# Nanobody mutations against a tetracyclin repressor-like domain

The target was the tetracyclin repressor-like C-terminal group 31 domain-containing protein from Actinomycetes.

Target sequence: MLDAVVERFSERERRNWEEIAVRSAPRTADELALAMTLFAHEATTTHRTLTLARYAILVESGTQPALRARLLATGAQVNEWFHVWLRLAGSDDPERHAPILMNHWTGVVLHELAIPDPAFDPSEQLKALVAAIVGERVGT

Starting nanobody (numbered sequentially, not by an antibody scheme): QVQLQESGGGLVQAGGSLRLSCVASGRVDPNNAAVWFRQAPGKERKFVAAIYGRLIIYAESVKGRFTISRDNAKNTVHLQMNSLKPEDTAVYYCHSVSFFLGDNYWGKGTQVTVSS

In silico complex, binder last:
């Protein structure tokens, strides 16, 4: 499962992933919140087993350097995508905004994985958070 | 080589209805998110509706008037548009996306024109 995701990224050229990120990129705060919502559902439903394994391995990776290195390589590509998406969605400081959004997203996903809710829908909270951080500058 | 094909656009009077369809010509993972966007001339692309499994999200401007649905057996996504308004005039694009799979497919768009 984790190996298949890593192999998929390994088989793609770095330039190819940048082109995909730009073409699929959200252009507004609301589109970014939508993307984060869809990915939270993807992580907690279709790819639930992979996501559980990733977080369990992440916790254990502090004492296993080879495992940590593999996780860092995969995470680096995802982080590059997210910074591109943040800038295109209107962020003026993706380095500062990315950890805020990703820490919140991770908490939402981890909570749903631990305590599944049949009515799980983080869309309104993610919309509010993203708007506060990146898109609606004039206090809107 | 997946191609998405929208259909069902056209000219309609305000208050009327249209039903858009998006059919994939190739293998698309049935668990991809399906998204409708629209773009009016000279304006930014705007989100309309999305469906992923049981999750359905609408833009505020279309809630209560538009309904997204999906028929995985026919590899088709629909957008039922009721109570159409002139501001709904745009090219409507369907989009199939998965972050985990890296899928990112766009249709070529279908024109919707709402008169008067």
């Amino acid at each position: 499962m984790l190996d298949a995701v890593v192999e998929r990224f390994s088989e793609r050229e770095r330039r190819n992933w940048e082109e995909i990120a730009v073409r699929s990129a959200p252009r507004t705060a609301d589109e970014l919140a939508l993307a984060m919502t869809l990915f939270a559902h993807e992580a907690t439903t279709t790819h639930r087993t992979l996501t559980l394994a990733r977080y369990a391995i992440l916790v254990e990776s502090g004492t296993q350097p080879a495992l940590r290195a593999r996780l860092l390589a995969t995470g680096a590509q995802v982080n590059e995508w997210f910074h591109v998406w943040l800038r295109l969605a209107g962020s003026d400081d993706p380095e500062r905004h990315a950890p805020i959004l990703m820490n919140h997203w991770t908490g939402v996903v981890l909570h749903e994985l631990a305590i599944p809710d049949p009515a799980f829908d983080p869309s309104e909270q993610l919309k509010a958070l993203v708007a506060a951080i990146v898109g609606e500058r004039v206090g809107t | 080589q997946v191609q998405l094909q929208e259909s069902g656009g056209g000219l309609v009077q305000a208050g009327g209805s249209l039903r858009l369809s998006c059919v994939a010509s190739g293998r698309v993972d049935p668990n991809n998110a399906a998204v409708w966007f629209r773009q009016a001339p000279g304006k930014e692309r705007k989100f309309v509706a999305a469906i992923y499994g049981r999750l359905i999200i609408y833009a505020e401007s279309v809630k209560g008037r538009f309904t997204i649905s999906r028929d995985n057996a026919k590899n088709t996504v629909h957008l039922q548009m009721n109570s159409l308004k002139p501001e709904d005039t745009a090219v409507y694009y369907c989009h199939s996306v998965s972050f985990f799979l890296g899928d990112n497919y766009w249709g070529k768009g279908t024109q919707v024109t709402v008169s008067s």

All structures and binding effects described here were computed, and none was measured.

## G102S

The first candidate put serine at binder G102, a CDR3 residue that grazed target R12. It came out far behind the starting design in the prediction and could not be placed reliably on the target. The loop may have needed glycine's backbone freedom.

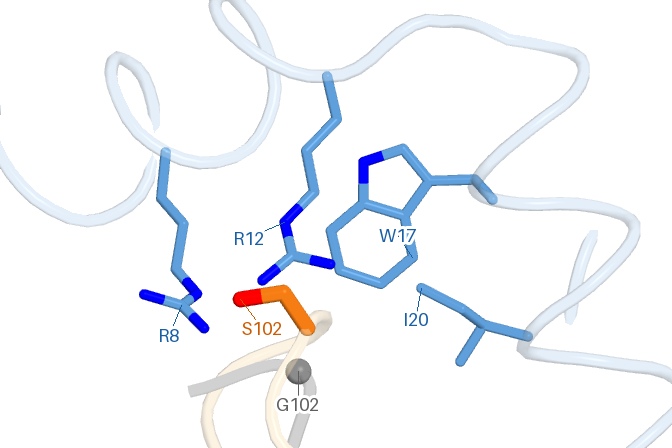
G102S laid onto the earlier pose near target R8, R12, W17 and I20, with the old residue gray, the new one orange and target residues blue. Each close-up shows one of several predicted models, with close polar atoms joined by dashes; some don't hold up in repeat predictions, and the text doesn't count them.

## S98T

Binder S98, in CDR3, hydrogen-bonded to target E42. Threonine there was expected to hurt and gave no dependable binding arrangement. It retained a hydroxyl, so its extra methyl may have crowded the site.

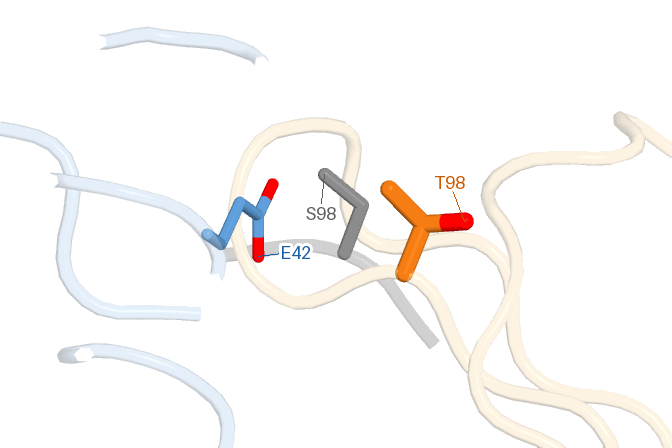
S98T beside target E42.

## I57V

In CDR2, binder I57 lightly touched target L34, T37 and S123. Shortening it to valine left the candidate far behind in the prediction, with its placement uncertain. Such faint contacts did not explain so large a loss.

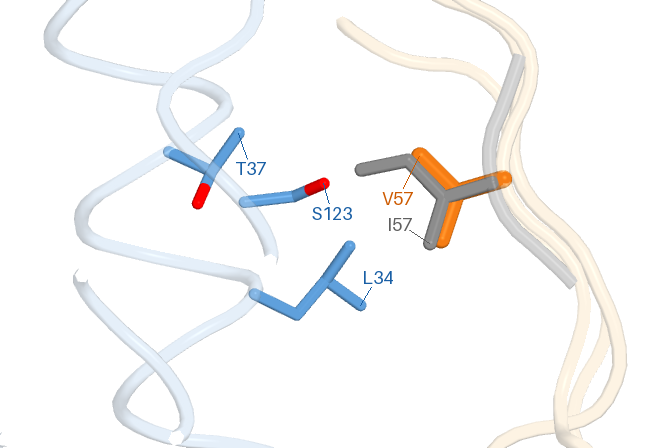
S123, T37 and L34 of the target, with I57V laid onto the earlier pose.

## D103E

Binder D103, in CDR3, had no lasting contact with the target. Glutamate, one methylene longer, was expected to help greatly, and this candidate replaced the starting design as the reference. E103 only brushed target I20, leaving the gain largely unexplained.

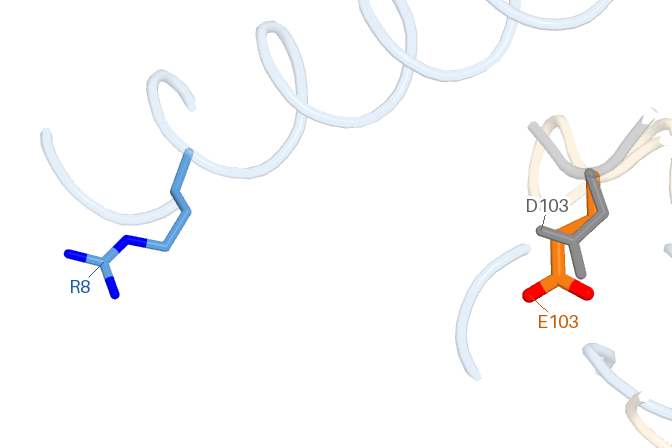
D103E with target R8.

## G102S on the D103E background

Serine was tried again at binder G102, which now lay lightly against target N16, E19 and I20. The candidate came out behind in the prediction. S102 rested against target N16, while binder N104 gained a hydrogen bond to target S24 but lost its hold on E19 and R23. Both serine results suggested that the loop fitted best with glycine.

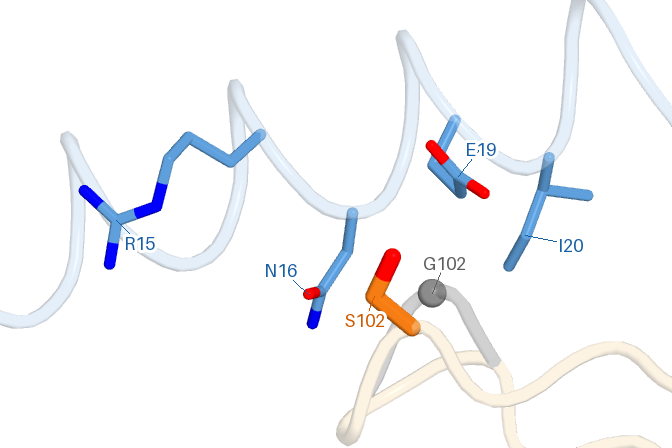
G102S among target R15, N16, E19 and I20.

## S98F

Phenylalanine replaced binder S98, the hydrogen-bond partner of target E42. This mutation was expected to hurt severely, and no trustworthy complex emerged. The ring removed the hydroxyl and added much more bulk than threonine had, consistent with a tight polar site.

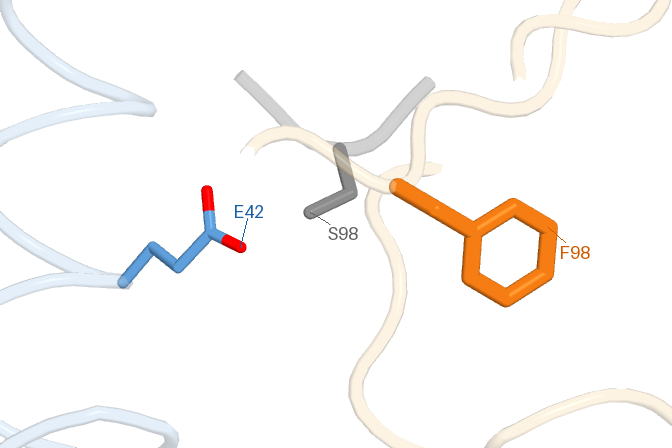
S98F next to target E42.

## F100N

Binder F100, in CDR3, nestled against target F39, E42, A43, H47 and L50, and its backbone hydrogen-bonded to N16 and E42. With asparagine, the candidate came out behind in the prediction. N100 only skimmed target R8 and H47, and the nanobody shifted, rearranging its CDR2 contacts. A small amide probably could not fill the largely nonpolar surface that had anchored the ring.

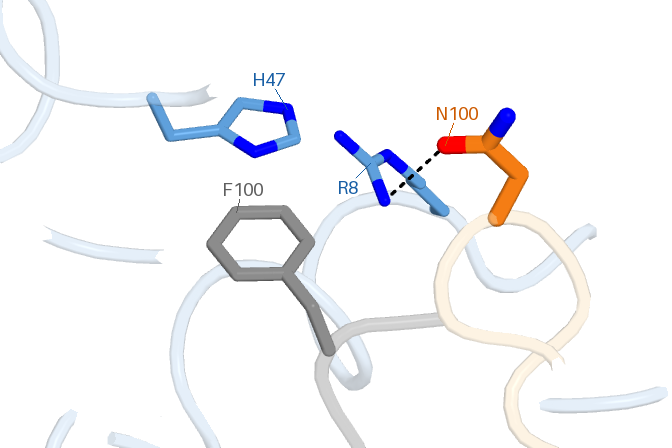
F100N near target R8 and H47, with the old binder laid onto the new pose.

## F99Y

Binder F99, also in CDR3, lay against target I20, A35, L38, F39 and W85, with a backbone hydrogen bond to E42. Tyrosine was expected to help and joined D103E in the reference. Y99 kept the same contacts and its hydroxyl found no evident partner, so the source of the advantage was unclear.

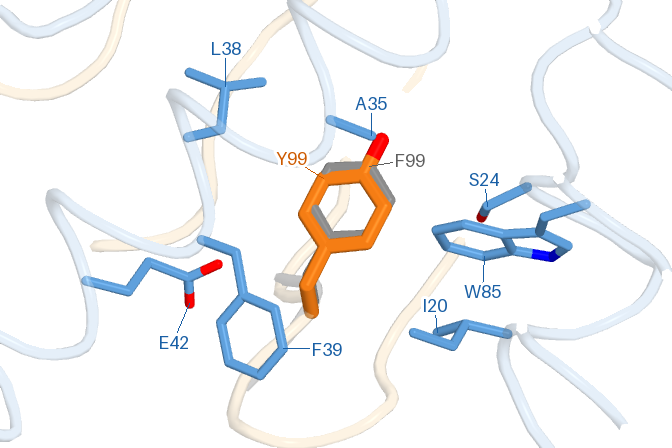
F99Y among target I20, S24, A35, L38, F39, E42 and W85.

## D29S

Binder D29, in CDR1, made no persistent target contact. Serine came out about level in the prediction and was not kept. It too stayed clear of the target, which probably made the lost charge unimportant, although a few contacts changed elsewhere.

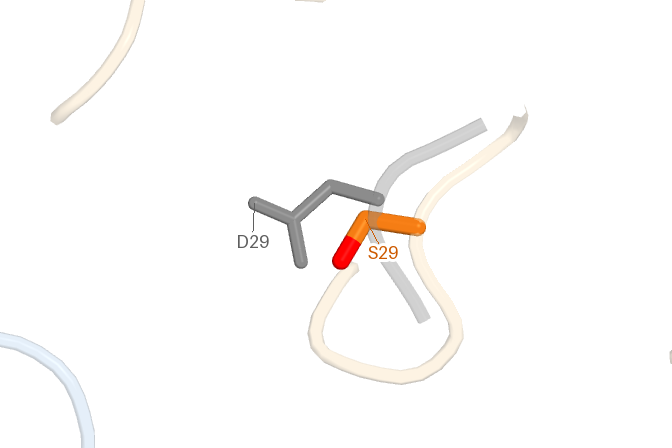
D29S, with no target residue close enough to be drawn.

## Y52R

In CDR2, binder Y52 leaned on target H41 and E42 and hydrogen-bonded to T45 and T46. The arginine candidate came out ahead in the prediction and became the reference. R52 preserved those contacts and added a hydrogen bond to H41, while binder L55 settled against target D121 and binder I57 against target T37 and S123. Arginine's reach and multiple donors probably suited this polar helix end. Its charge may also have complemented E42, though no salt bridge appeared.

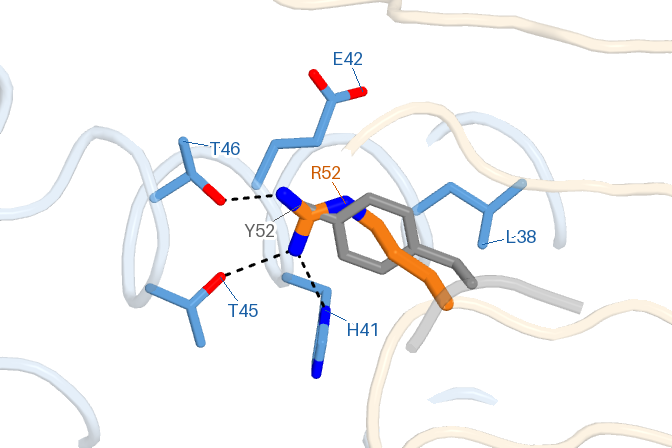
Y52R with target L38, H41, E42, T45 and T46.

## N104D

Binder N104, in CDR3, touched and hydrogen-bonded to target R23. Aspartate was expected to make little difference, and the reference stood. D104 formed a salt bridge with R23 and a hydrogen bond to target S24, but binder W106 lost its bond to the R23 backbone. The gains and the loss may have cancelled.

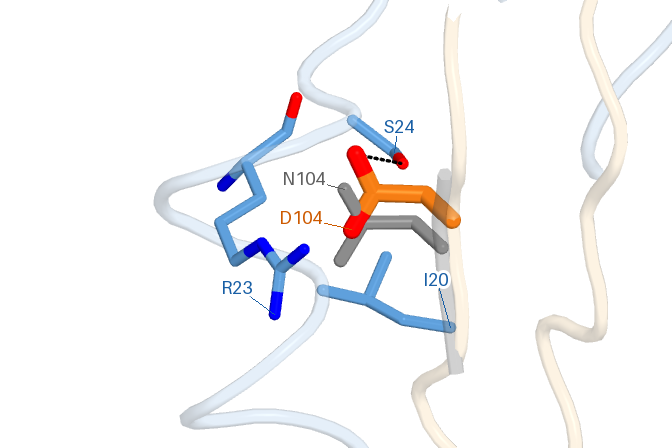
N104D beside target I20, R23 and S24.

## L55N

Binder L55, in CDR2, sat against target H41 and D121. Changing it to asparagine was expected to hurt. N55 hydrogen-bonded to H41 but left D121, and binder R52 lost both its packing and its hydrogen bond with H41. The amide may have competed with R52 for the histidine, a cost that new contacts elsewhere did not repay.

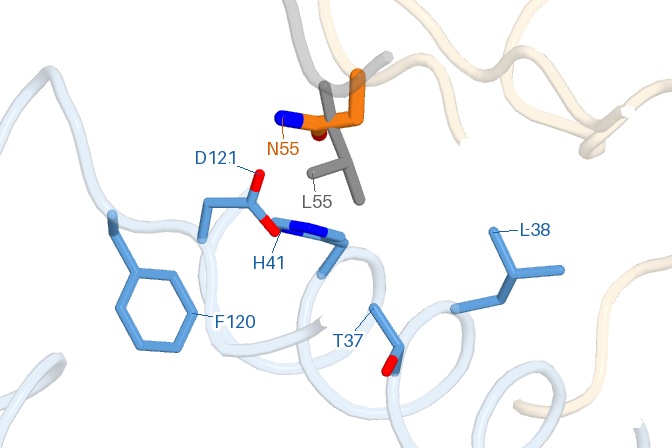
L55N near target T37, L38, H41, F120 and D121.

## Y99F

This candidate restored phenylalanine at binder Y99, which contacted target A35, L38, F39 and W85 and bonded to E42 through its backbone. It finished roughly even in the prediction, so tyrosine stayed. F99 made the same contacts and also reached target I20. The shared ring therefore seemed to matter most, and tyrosine's earlier advantage may have depended on the background.

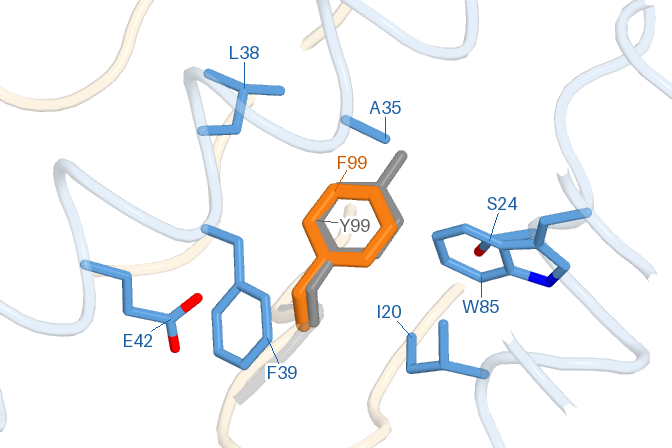
Y99F among target I20, S24, A35, L38, F39, E42 and W85.

## A50T

Binder A50, in CDR2, made glancing contact with target L34. Threonine was expected neither to help nor to hurt appreciably and was not adopted. T50 only grazed target L34 and L38, apparently adding little packing. Binder I57 lost contact with target T37, and binder K63 lost its salt bridge to target E124.

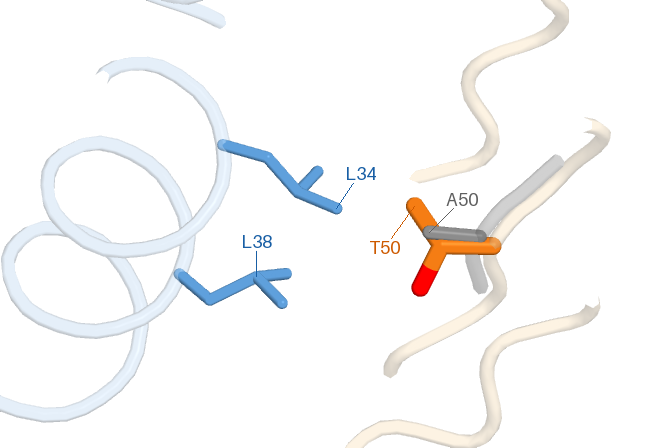
A50T facing target L34 and L38.

## R54N

Binder R54, in CDR2, only just reached target P118. The prediction put asparagine about on a par with the reference, which was retained. N54 hydrogen-bonded to the P118 backbone, but at the interface rim such a bond may merely have replaced one to water.

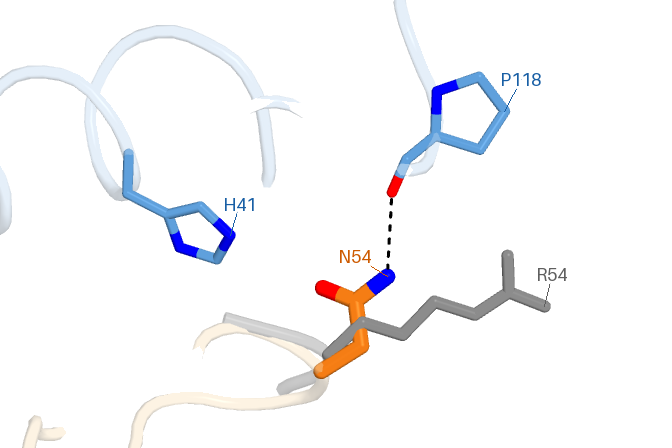
R54N with target H41 and P118.

## I57F

Binder I57 now rested on target T37 and S123. With phenylalanine, the candidate came out about even in the prediction and was not carried forward. F57 additionally covered target L34 and D121, while the framework traded a salt bridge from binder R45 to target E31 for one from binder E44 to target R27. The position seemed to tolerate extra bulk without rewarding it.

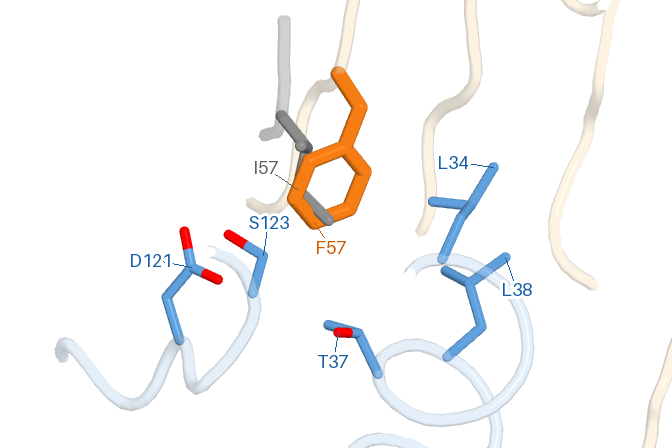
I57F against target L34, T37, L38, D121 and S123.

## The resulting design

The best design overall was Y52R+F99Y+D103E, which came out far ahead of the start in the prediction and had a confidently modelled interface.

Final sequence: QVQLQESGGGLVQAGGSLRLSCVASGRVDPNNAAVWFRQAPGKERKFVAAIRGRLIIYAESVKGRFTISRDNAKNTVHLQMNSLKPEDTAVYYCHSVSYFLGENYWGKGTQVTVSS

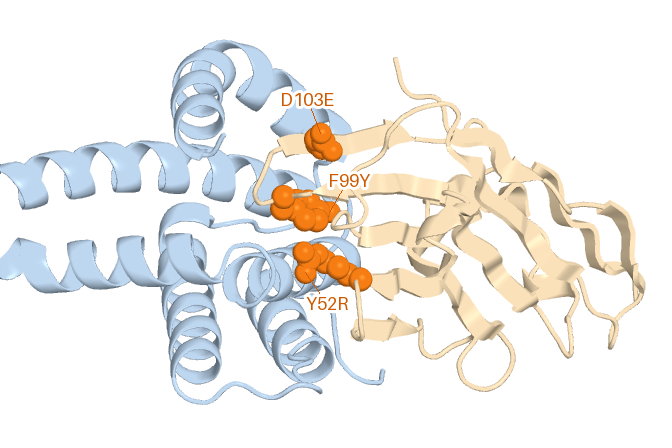
The whole final complex, with the target pale blue, the binder pale orange and side chains differing from the start shown as orange spheres.

## What the predictions favored

The modelled interface centered on CDR3 and target E42, which hydrogen-bonded to binder S98 and the backbones of residues 99 and 100. The predictions favored serine at binder position 98 and aromatic rings on the neighboring nonpolar surfaces: tyrosine or phenylalanine at 99 for target A35, L38, F39 and W85, and phenylalanine at 100 for target F39, A43, H47 and L50. They also favored glycine at 102 and glutamate at 103, the latter without a clear structural reason.

In CDR2, they favored arginine at 52 for target H41, T45 and T46, leucine at 55, and isoleucine or phenylalanine at 57. Binder framework residues F37, R45 and F47 supplied further contacts around target E31 and L34 but were never varied.

The changes to avoid were added bulk at 98, serine at 102, a small polar residue at 55 or 100, and valine at 57. New polar bonds at 54 and 104 brought no predicted gain.